Engineer: The target is the GOLD domain of human SEC14-like protein 5: SETYHSASVLRGAPHEVAVEILEGESVITWDFDILRGDVVFSLYHTKQAPRLGAREPGTRASGQLIDKGWVLGRDYSRVEAPLVCREGESIQGSHVTRWPGVYLLQWQMHSPPSSVACSLPGVDDVLTALHSPGPKCKLLYYCEV

The starting binder is a nanobody: EVQLVESGGGVVQPGGSLRLSCAASGFTLSDYKMYWYRQAAGIERELIASINSRGPTYYVDSVKGRFTISRDNSENTMYLQMNSLRAEDTGLYYCARTQYDILTKIIRARRSNHYWGQGTLVTVSS

This is the structural model for those sequences.
């Protein structure tokens, strides 16, 4: 039967899933649990084909799909507000599509920018963040149309 | 009142099988995402399996292929069939139900707010 997928998210390496929509007014649903770390969940739409490697027939394309040369607002568009999701949370949601094309579910590591490491006098906290190996976020997800 | 009661734990040799039960009352079990966790001595609870309201399941890699989560809606009971048990499977097994925030567009539940059973002990030893 159907099963959830596992994903790891690293600094600078979001996990993305492509959902192809042939006709408008489809409903994309998602259900995910954050097992480790905090992430930002986003949903995008594009009419362009994402960069896809070889994949097994019948599977959704996943991995790092948004091309680094793509420009938000030109090459792809945000269709849901980004959502900060914290470790230990379970999130369910849906989107009613207005356009055909490719919708991209994205989980990106939620980490403060280095400039936001503002523990007031704690220089050690900033040094630890800069020198620590980047945390690995883990999640499980399921999506369907 | 929401209640979850686990049962079916016991002592078993490596390679053996057990079936755990999670009897639910105060709610319809099939309407909720349900979880099995386990806790070995001295470590944090680990999520090992889940089943959402529409049927899709999750298993952690260490139990995939050996454990099967299921439910019986007529008995309002969830099960965990555990086969090919190993010493590292020893621990206290809990079932859990989400507590949803239904007042938002996005359904969000936090692990700290789950309803939990009291647990059932599984010991795998030769």
């Amino acid at each position: 039967s159907e099963t959830y997928h596992s994903a790891s998210v690293l600094r600078g390496a979001p996990h993305e899933v492509a959902v192809e929509i042939l006709e408008g007014e489809s409903v994309i649903t998602w259900d995910f649990d954050i097992l480790r770390g905090d992430v930002v969940f986003s949903l995008y739409h594009t009419k362009q084909a994402p960069r896809l490697g070889a994949r097994e027939p019948g599977t959704r394309a996943s991995g790092q799909l948004i091309d680094k040369g793509w420009v938000l607002g030109r090459d792809y568009s945000r269709v849901e507000a980004p959502l900060v999701c914290r470790e230990g949370e379970s999130i369910q949601g849906s989107h009613v599509t207005r356009w055909p094309g490719v919708y991209l579910l994205q989980w990106q590591m939620h980490s403060p920018p280095s400039s936001v490491a503002c523990s007031l006098p704690g220089v050690d906290d900033v040094l630890t963040a800069l020198h620590s190996p980047g945390p690995k976020c883990k999640l499980l997800y399921y999506c369907e149309v | 009142e929401v209640q979850l009661v686990e049962s079916g734990g016991g002592v078993v040799q490596p390679g053996g099988s057990l079936r755990l039960s999670c009897a639910a009352s105060g709610f319809t079990l099939s309407d909720y995402k349900m979880y099995w966790y386990r806790q070995a001595a001295g470590i944090e609870r680990e999520l090992i399996a889940s089943i959402n309201s529409r049927g899709p399941t999750y298993y952690v890699d260490s139990v995939k292929g050996r454990f099967t989560i299921s439910r019986d809606n007529s008995e309002n009971t969830m099960y965990l069939q555990m086969n090919s048990l190993r010493a590292e499977d020893t621990g206290l097994y809990y079932c859990a139900r989400t507590q949803y925030d239904i007042l938002t567009k996005i359904i969000r539940a936090r692990r700290s707010n789950h309803y939990w059973g009291q647990g059932t002990l599984v010991t795998v030893s030769s």

How does it sit?

Analyst: Every structure and outcome here is computed, not measured in a lab. Numbering runs sequentially along each chain, without an antibody scheme. In CDR1, binder K33 and Y35 meet the target's acidic patch at D31 and D33. CDR2 lies against target E2, Y4 and Y142, while CDR3 pairs backbone to backbone with the target strand at G88, S90 and Q92.

Engineer: Binder P56 rests against target E2, Y4 and Y142. What does P56V do?

Analyst: Predicted affinity is about the same, so the starting design remains the running best. Valine keeps those contacts and adds target T3, suggesting that either compact, nonpolar side chain fits.

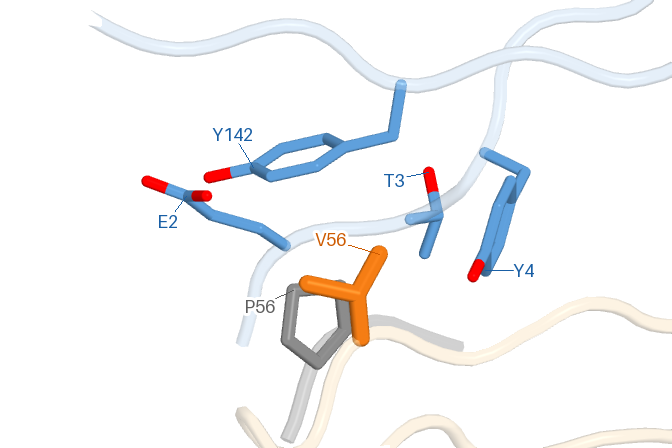
P56V beside target E2, T3, Y4 and Y142, with the old side chain gray, the new one orange and target residues blue. Dashes in these pictures mark polar contacts in a single prediction; the text counts only contacts that most of the models share.

Engineer: Binder H114, in CDR3, has no steady partner. What about H114F?

Analyst: Predicted affinity increases, and this mutant becomes the running best. Phenylalanine only grazes target S90, while binder R108 gains contact with target L83. The nonpolar ring may help settle the loop.

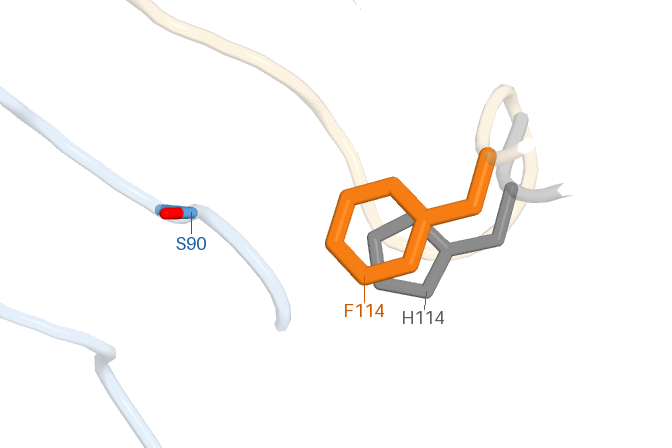
H114F beside target S90.

Engineer: Binder R54 forms a salt bridge with target E144, and binder R110 with target E89. How does R54Y+R110K fare?

Analyst: The pair is predicted to weaken binding and is dropped. Tyrosine finds no steady partner, and lysine touches E89 without bridging to it. Losing the charge pairs probably hurts, though the two changes cannot be separated.

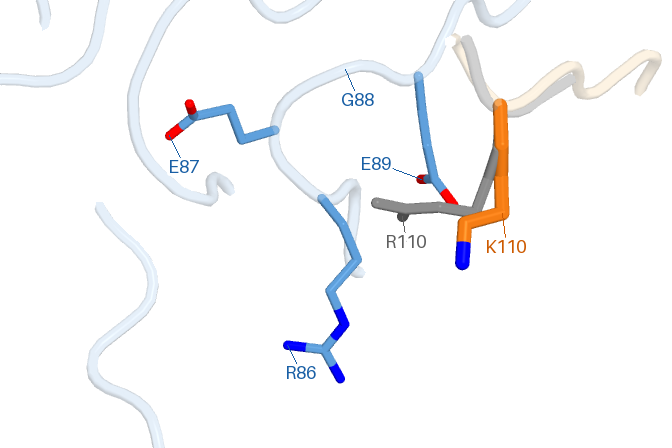
R110K beside target R86, E87, G88 and E89.

Engineer: Binder A109 shares a backbone hydrogen bond with target S90. And A109S?

Analyst: Predicted affinity holds level, and the change is set aside. Serine keeps the same bond, and its hydroxyl apparently adds little.

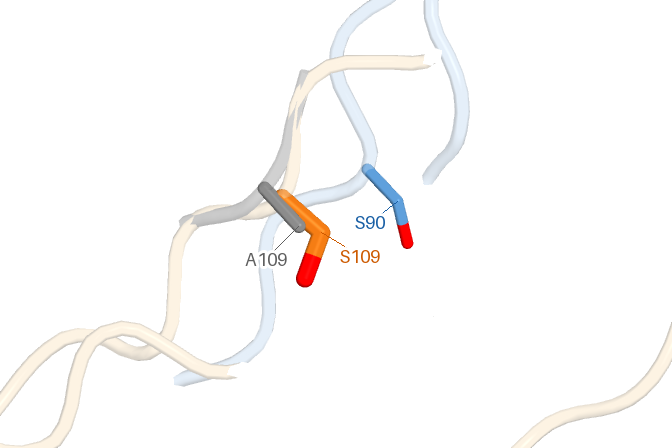
A109S beside target S90.

Engineer: Binder I106 now just brushes target L83, I91, Q92 and G93. What happens with I106F?

Analyst: Predicted affinity decreases, so isoleucine stays. The ring reaches target W30, E80 and G93, but binder Y35 loses its packing against target D33, as does binder R108 against target L83. The extra bulk may shift the surrounding interface.

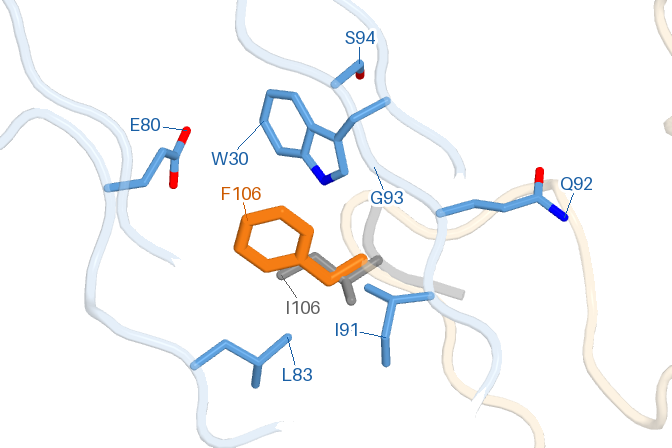
I106F among target residues including W30, E80, L83 and G93.

Engineer: With F114 in place, binder P56 still touches target E2, Y4 and Y142. What does P56V do here?

Analyst: Again, predicted affinity hardly moves, and proline stays. Valine adds target T3 as before, with gains and losses elsewhere that may cancel.

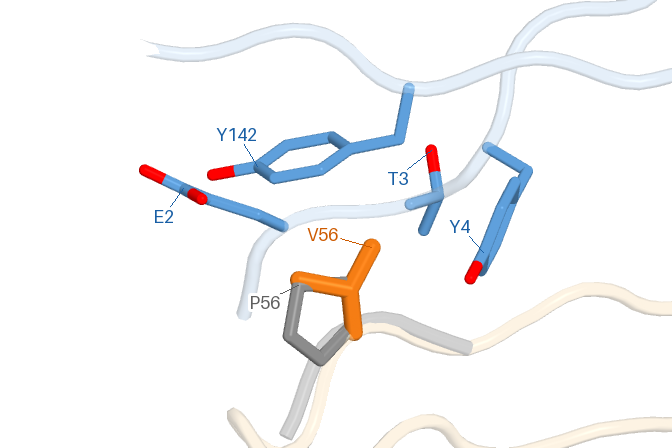
P56V beside target E2, T3, Y4 and Y142.

Engineer: Binder K33 forms salt bridges with target D31 and D33. Binder R108 bridges to target E89, bonds to the V84 backbone and lies against L83 and I91. What about K33I+R108N?

Analyst: Predicted affinity decreases sharply, and the mutant is discarded. The binder can no longer be placed reliably, so new contacts cannot be read. Removing positive charges that face acidic residues is a plausible cause, but neither change can be singled out.

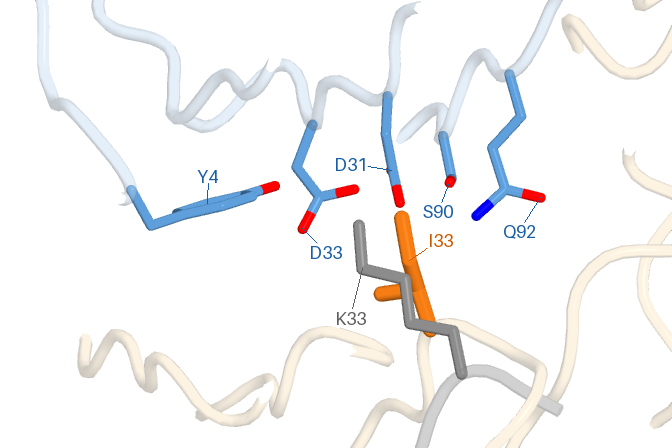
K33I with target Y4, D31, D33, S90 and Q92.

Engineer: Back at binder A109, paired with the backbone of target S90, what does A109G give?

Analyst: It is predicted to weaken binding, so it is not kept. The backbone bond survives, but binder R108 and R110 lose packing against target L83 and E89, respectively. Glycine may make this particular stretch too flexible.

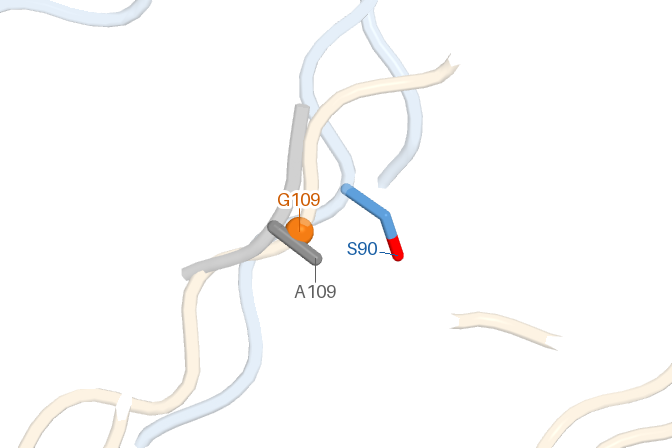
A109G beside target S90.

Engineer: Suppose that alanine changes along with binder R110, which bridges to target E89. How does A109S+R110N do?

Analyst: Predicted affinity increases slightly, making this the running best. Serine holds the backbone bond. Asparagine gives up the salt bridge but hydrogen-bonds to the backbone of target E87 and nestles against G88 and E89, while binder R111 gains a bridge to E87. Since A109S alone is neutral, the short polar asparagine probably supplies the gain, perhaps with serine's help.

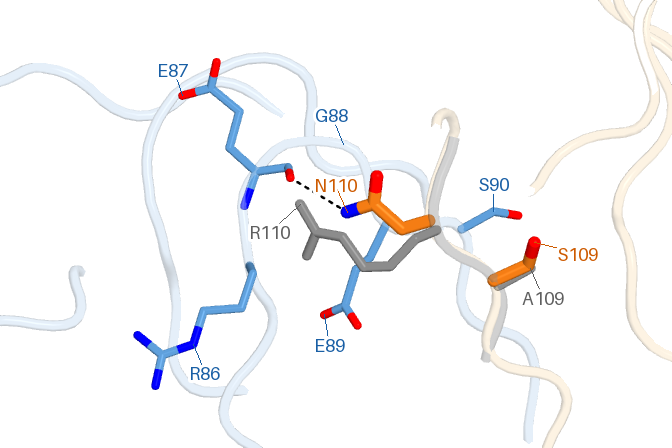
A109S+R110N along target R86 through S90.

Engineer: Binder K33 holds target D31 and D33, and binder P56 sits against target E2, Y4 and Y142. What about K33T+P56W?

Analyst: This mutant is predicted to weaken binding greatly and is dropped. The binder sits differently, with threonine at target E144 and V145, and tryptophan against target T29, W30, D31 and Q92. Lost charge, added bulk or both could displace it.

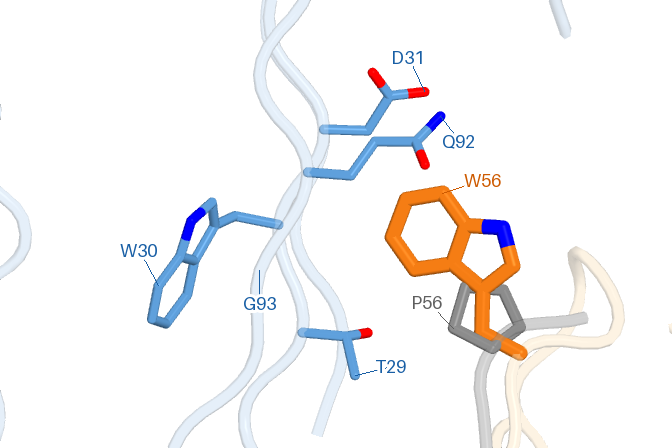
P56W near target T29, W30, D31 and Q92, with the old binder laid onto the new pose.

Engineer: Binder I107 pairs with the backbone of target Q92 and also leans against that residue. What does I107V do?

Analyst: Predicted affinity decreases, leaving the running best unchanged. Valine keeps the backbone bond but loses the packing, and binder F114 loses its packing against target S90. Binder Y100 gains contacts with S90, apparently too little to compensate.

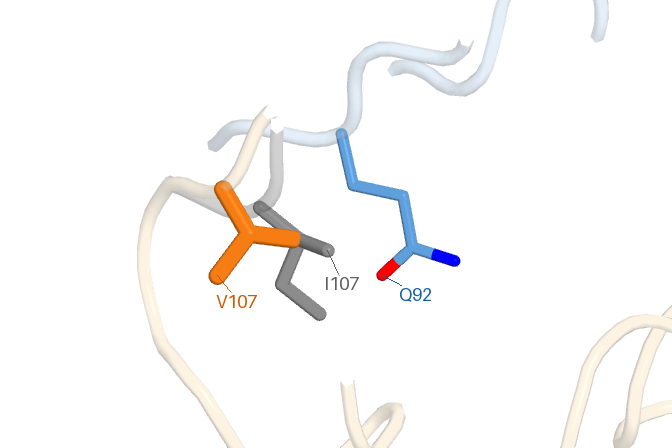
I107V beside target Q92.

Engineer: And I107G, removing that side chain from beside target Q92 altogether?

Analyst: It is predicted to strengthen binding slightly and joins the running best. The backbone pairing persists, binder Y100 again engages target S90, and binder D101 adds a backbone hydrogen bond to Q92. Glycine may allow a loop adjustment that branched valine cannot, repaying the lost packing.

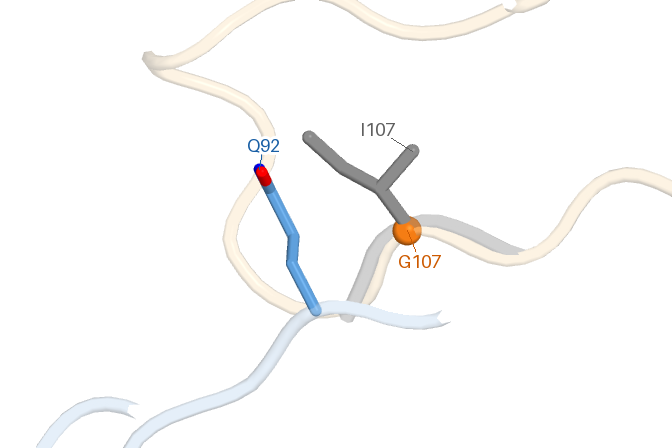
I107G beside target Q92.

Engineer: Binder S109 pairs with target S90, while binder R111 pairs with target G88 and bridges to E87. How about S109T+R111Q?

Analyst: Predicted affinity decreases, and neither change is kept. Both backbone bonds remain, but neutral glutamine loses the salt bridge, and binder R54 loses its bridge to target E144. Those losses may explain it, though threonine could contribute.

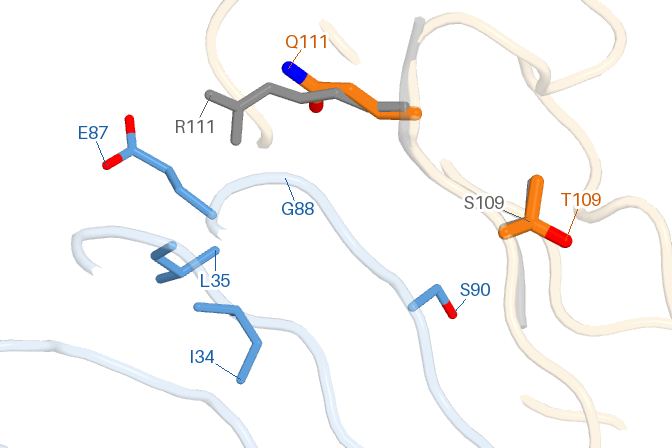
S109T+R111Q near target I34, L35, E87, G88 and S90.

Engineer: Binder N52, in CDR2, touches and hydrogen-bonds to target Y4. What follows from N52F?

Analyst: A large decrease in predicted affinity, so asparagine stays. Phenylalanine presses against target Y4 and D31 but cannot make that bond. A bulky nonpolar ring probably suits this polar spot poorly.

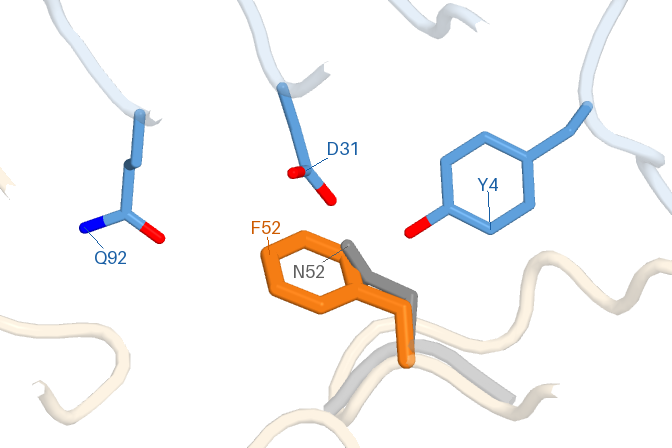
N52F beside target Y4, D31 and Q92.

Engineer: Binder Y35 hydrogen-bonds to target D33 and S90. What does Y35N do?

Analyst: It is predicted to weaken binding severely and is discarded. Asparagine makes no lasting contact, likely because it is too short to reach those partners. Binder E44 also ends up near target E87, bringing like charges together.

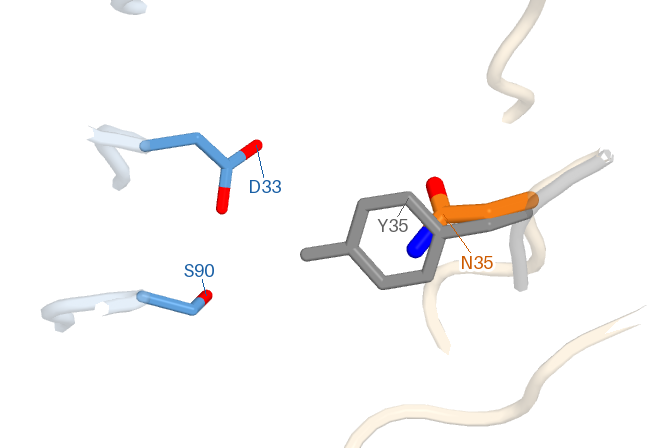
Y35N with target D33 and S90.

Engineer: The binder's own D31, in CDR1, has no steady contact, and its G107 pairs with target Q92. What about D31S+G107I?

Analyst: Predicted affinity decreases, so the running best stands. Serine finds no partner either. Isoleucine regains its packing against Q92, but binder Y100 loses contacts with target S90 and Q92. That fits the earlier preference for glycine, although D31S may share the blame.

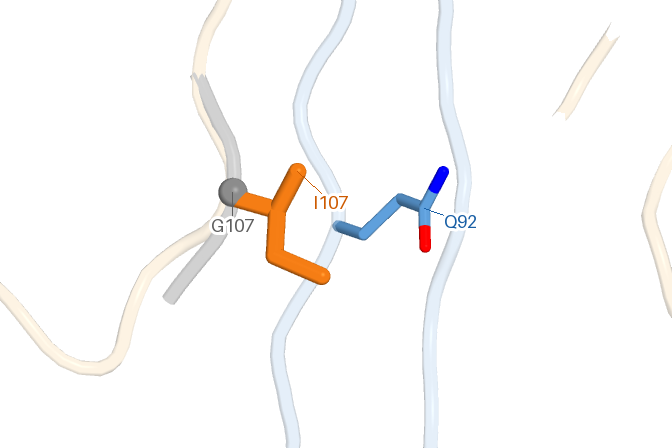
G107I beside target Q92.

Engineer: Which design is best overall?

Analyst: The one carrying I107G+A109S+R110N+H114F. Its modelled interface is confident, and predicted affinity increases greatly over the start. Its sequence is: EVQLVESGGGVVQPGGSLRLSCAASGFTLSDYKMYWYRQAAGIERELIASINSRGPTYYVDSVKGRFTISRDNSENTMYLQMNSLRAEDTGLYYCARTQYDILTKIGRSNRSNFYWGQGTLVTVSS

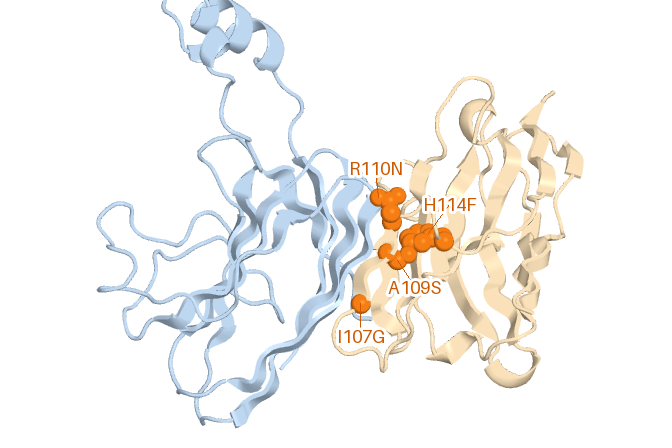
The whole final complex, with the target pale blue, the binder pale orange and side chains that differ from the start as orange spheres.

Engineer: So what does this target want from a binder?

Analyst: The predictions favor a long hydrogen-bonding aromatic at binder position 35, reaching target D33 and S90, and a small polar side chain at 52 for target Y4. They also favor keeping binder K33, R54, R108 and R111 positive opposite the target's acidic residues, although that evidence comes only from paired changes.

Along the target strand from G88 to Q92, they favor CDR3 backbone pairing, with glycine at binder position 107, alanine or serine at 109, asparagine at 110 alongside that serine, and phenylalanine nearby at 114. Position 56 accepts proline or valine. They argue against phenylalanine at 52 or 106, a short side chain at 35, valine at 107 and glycine at 109.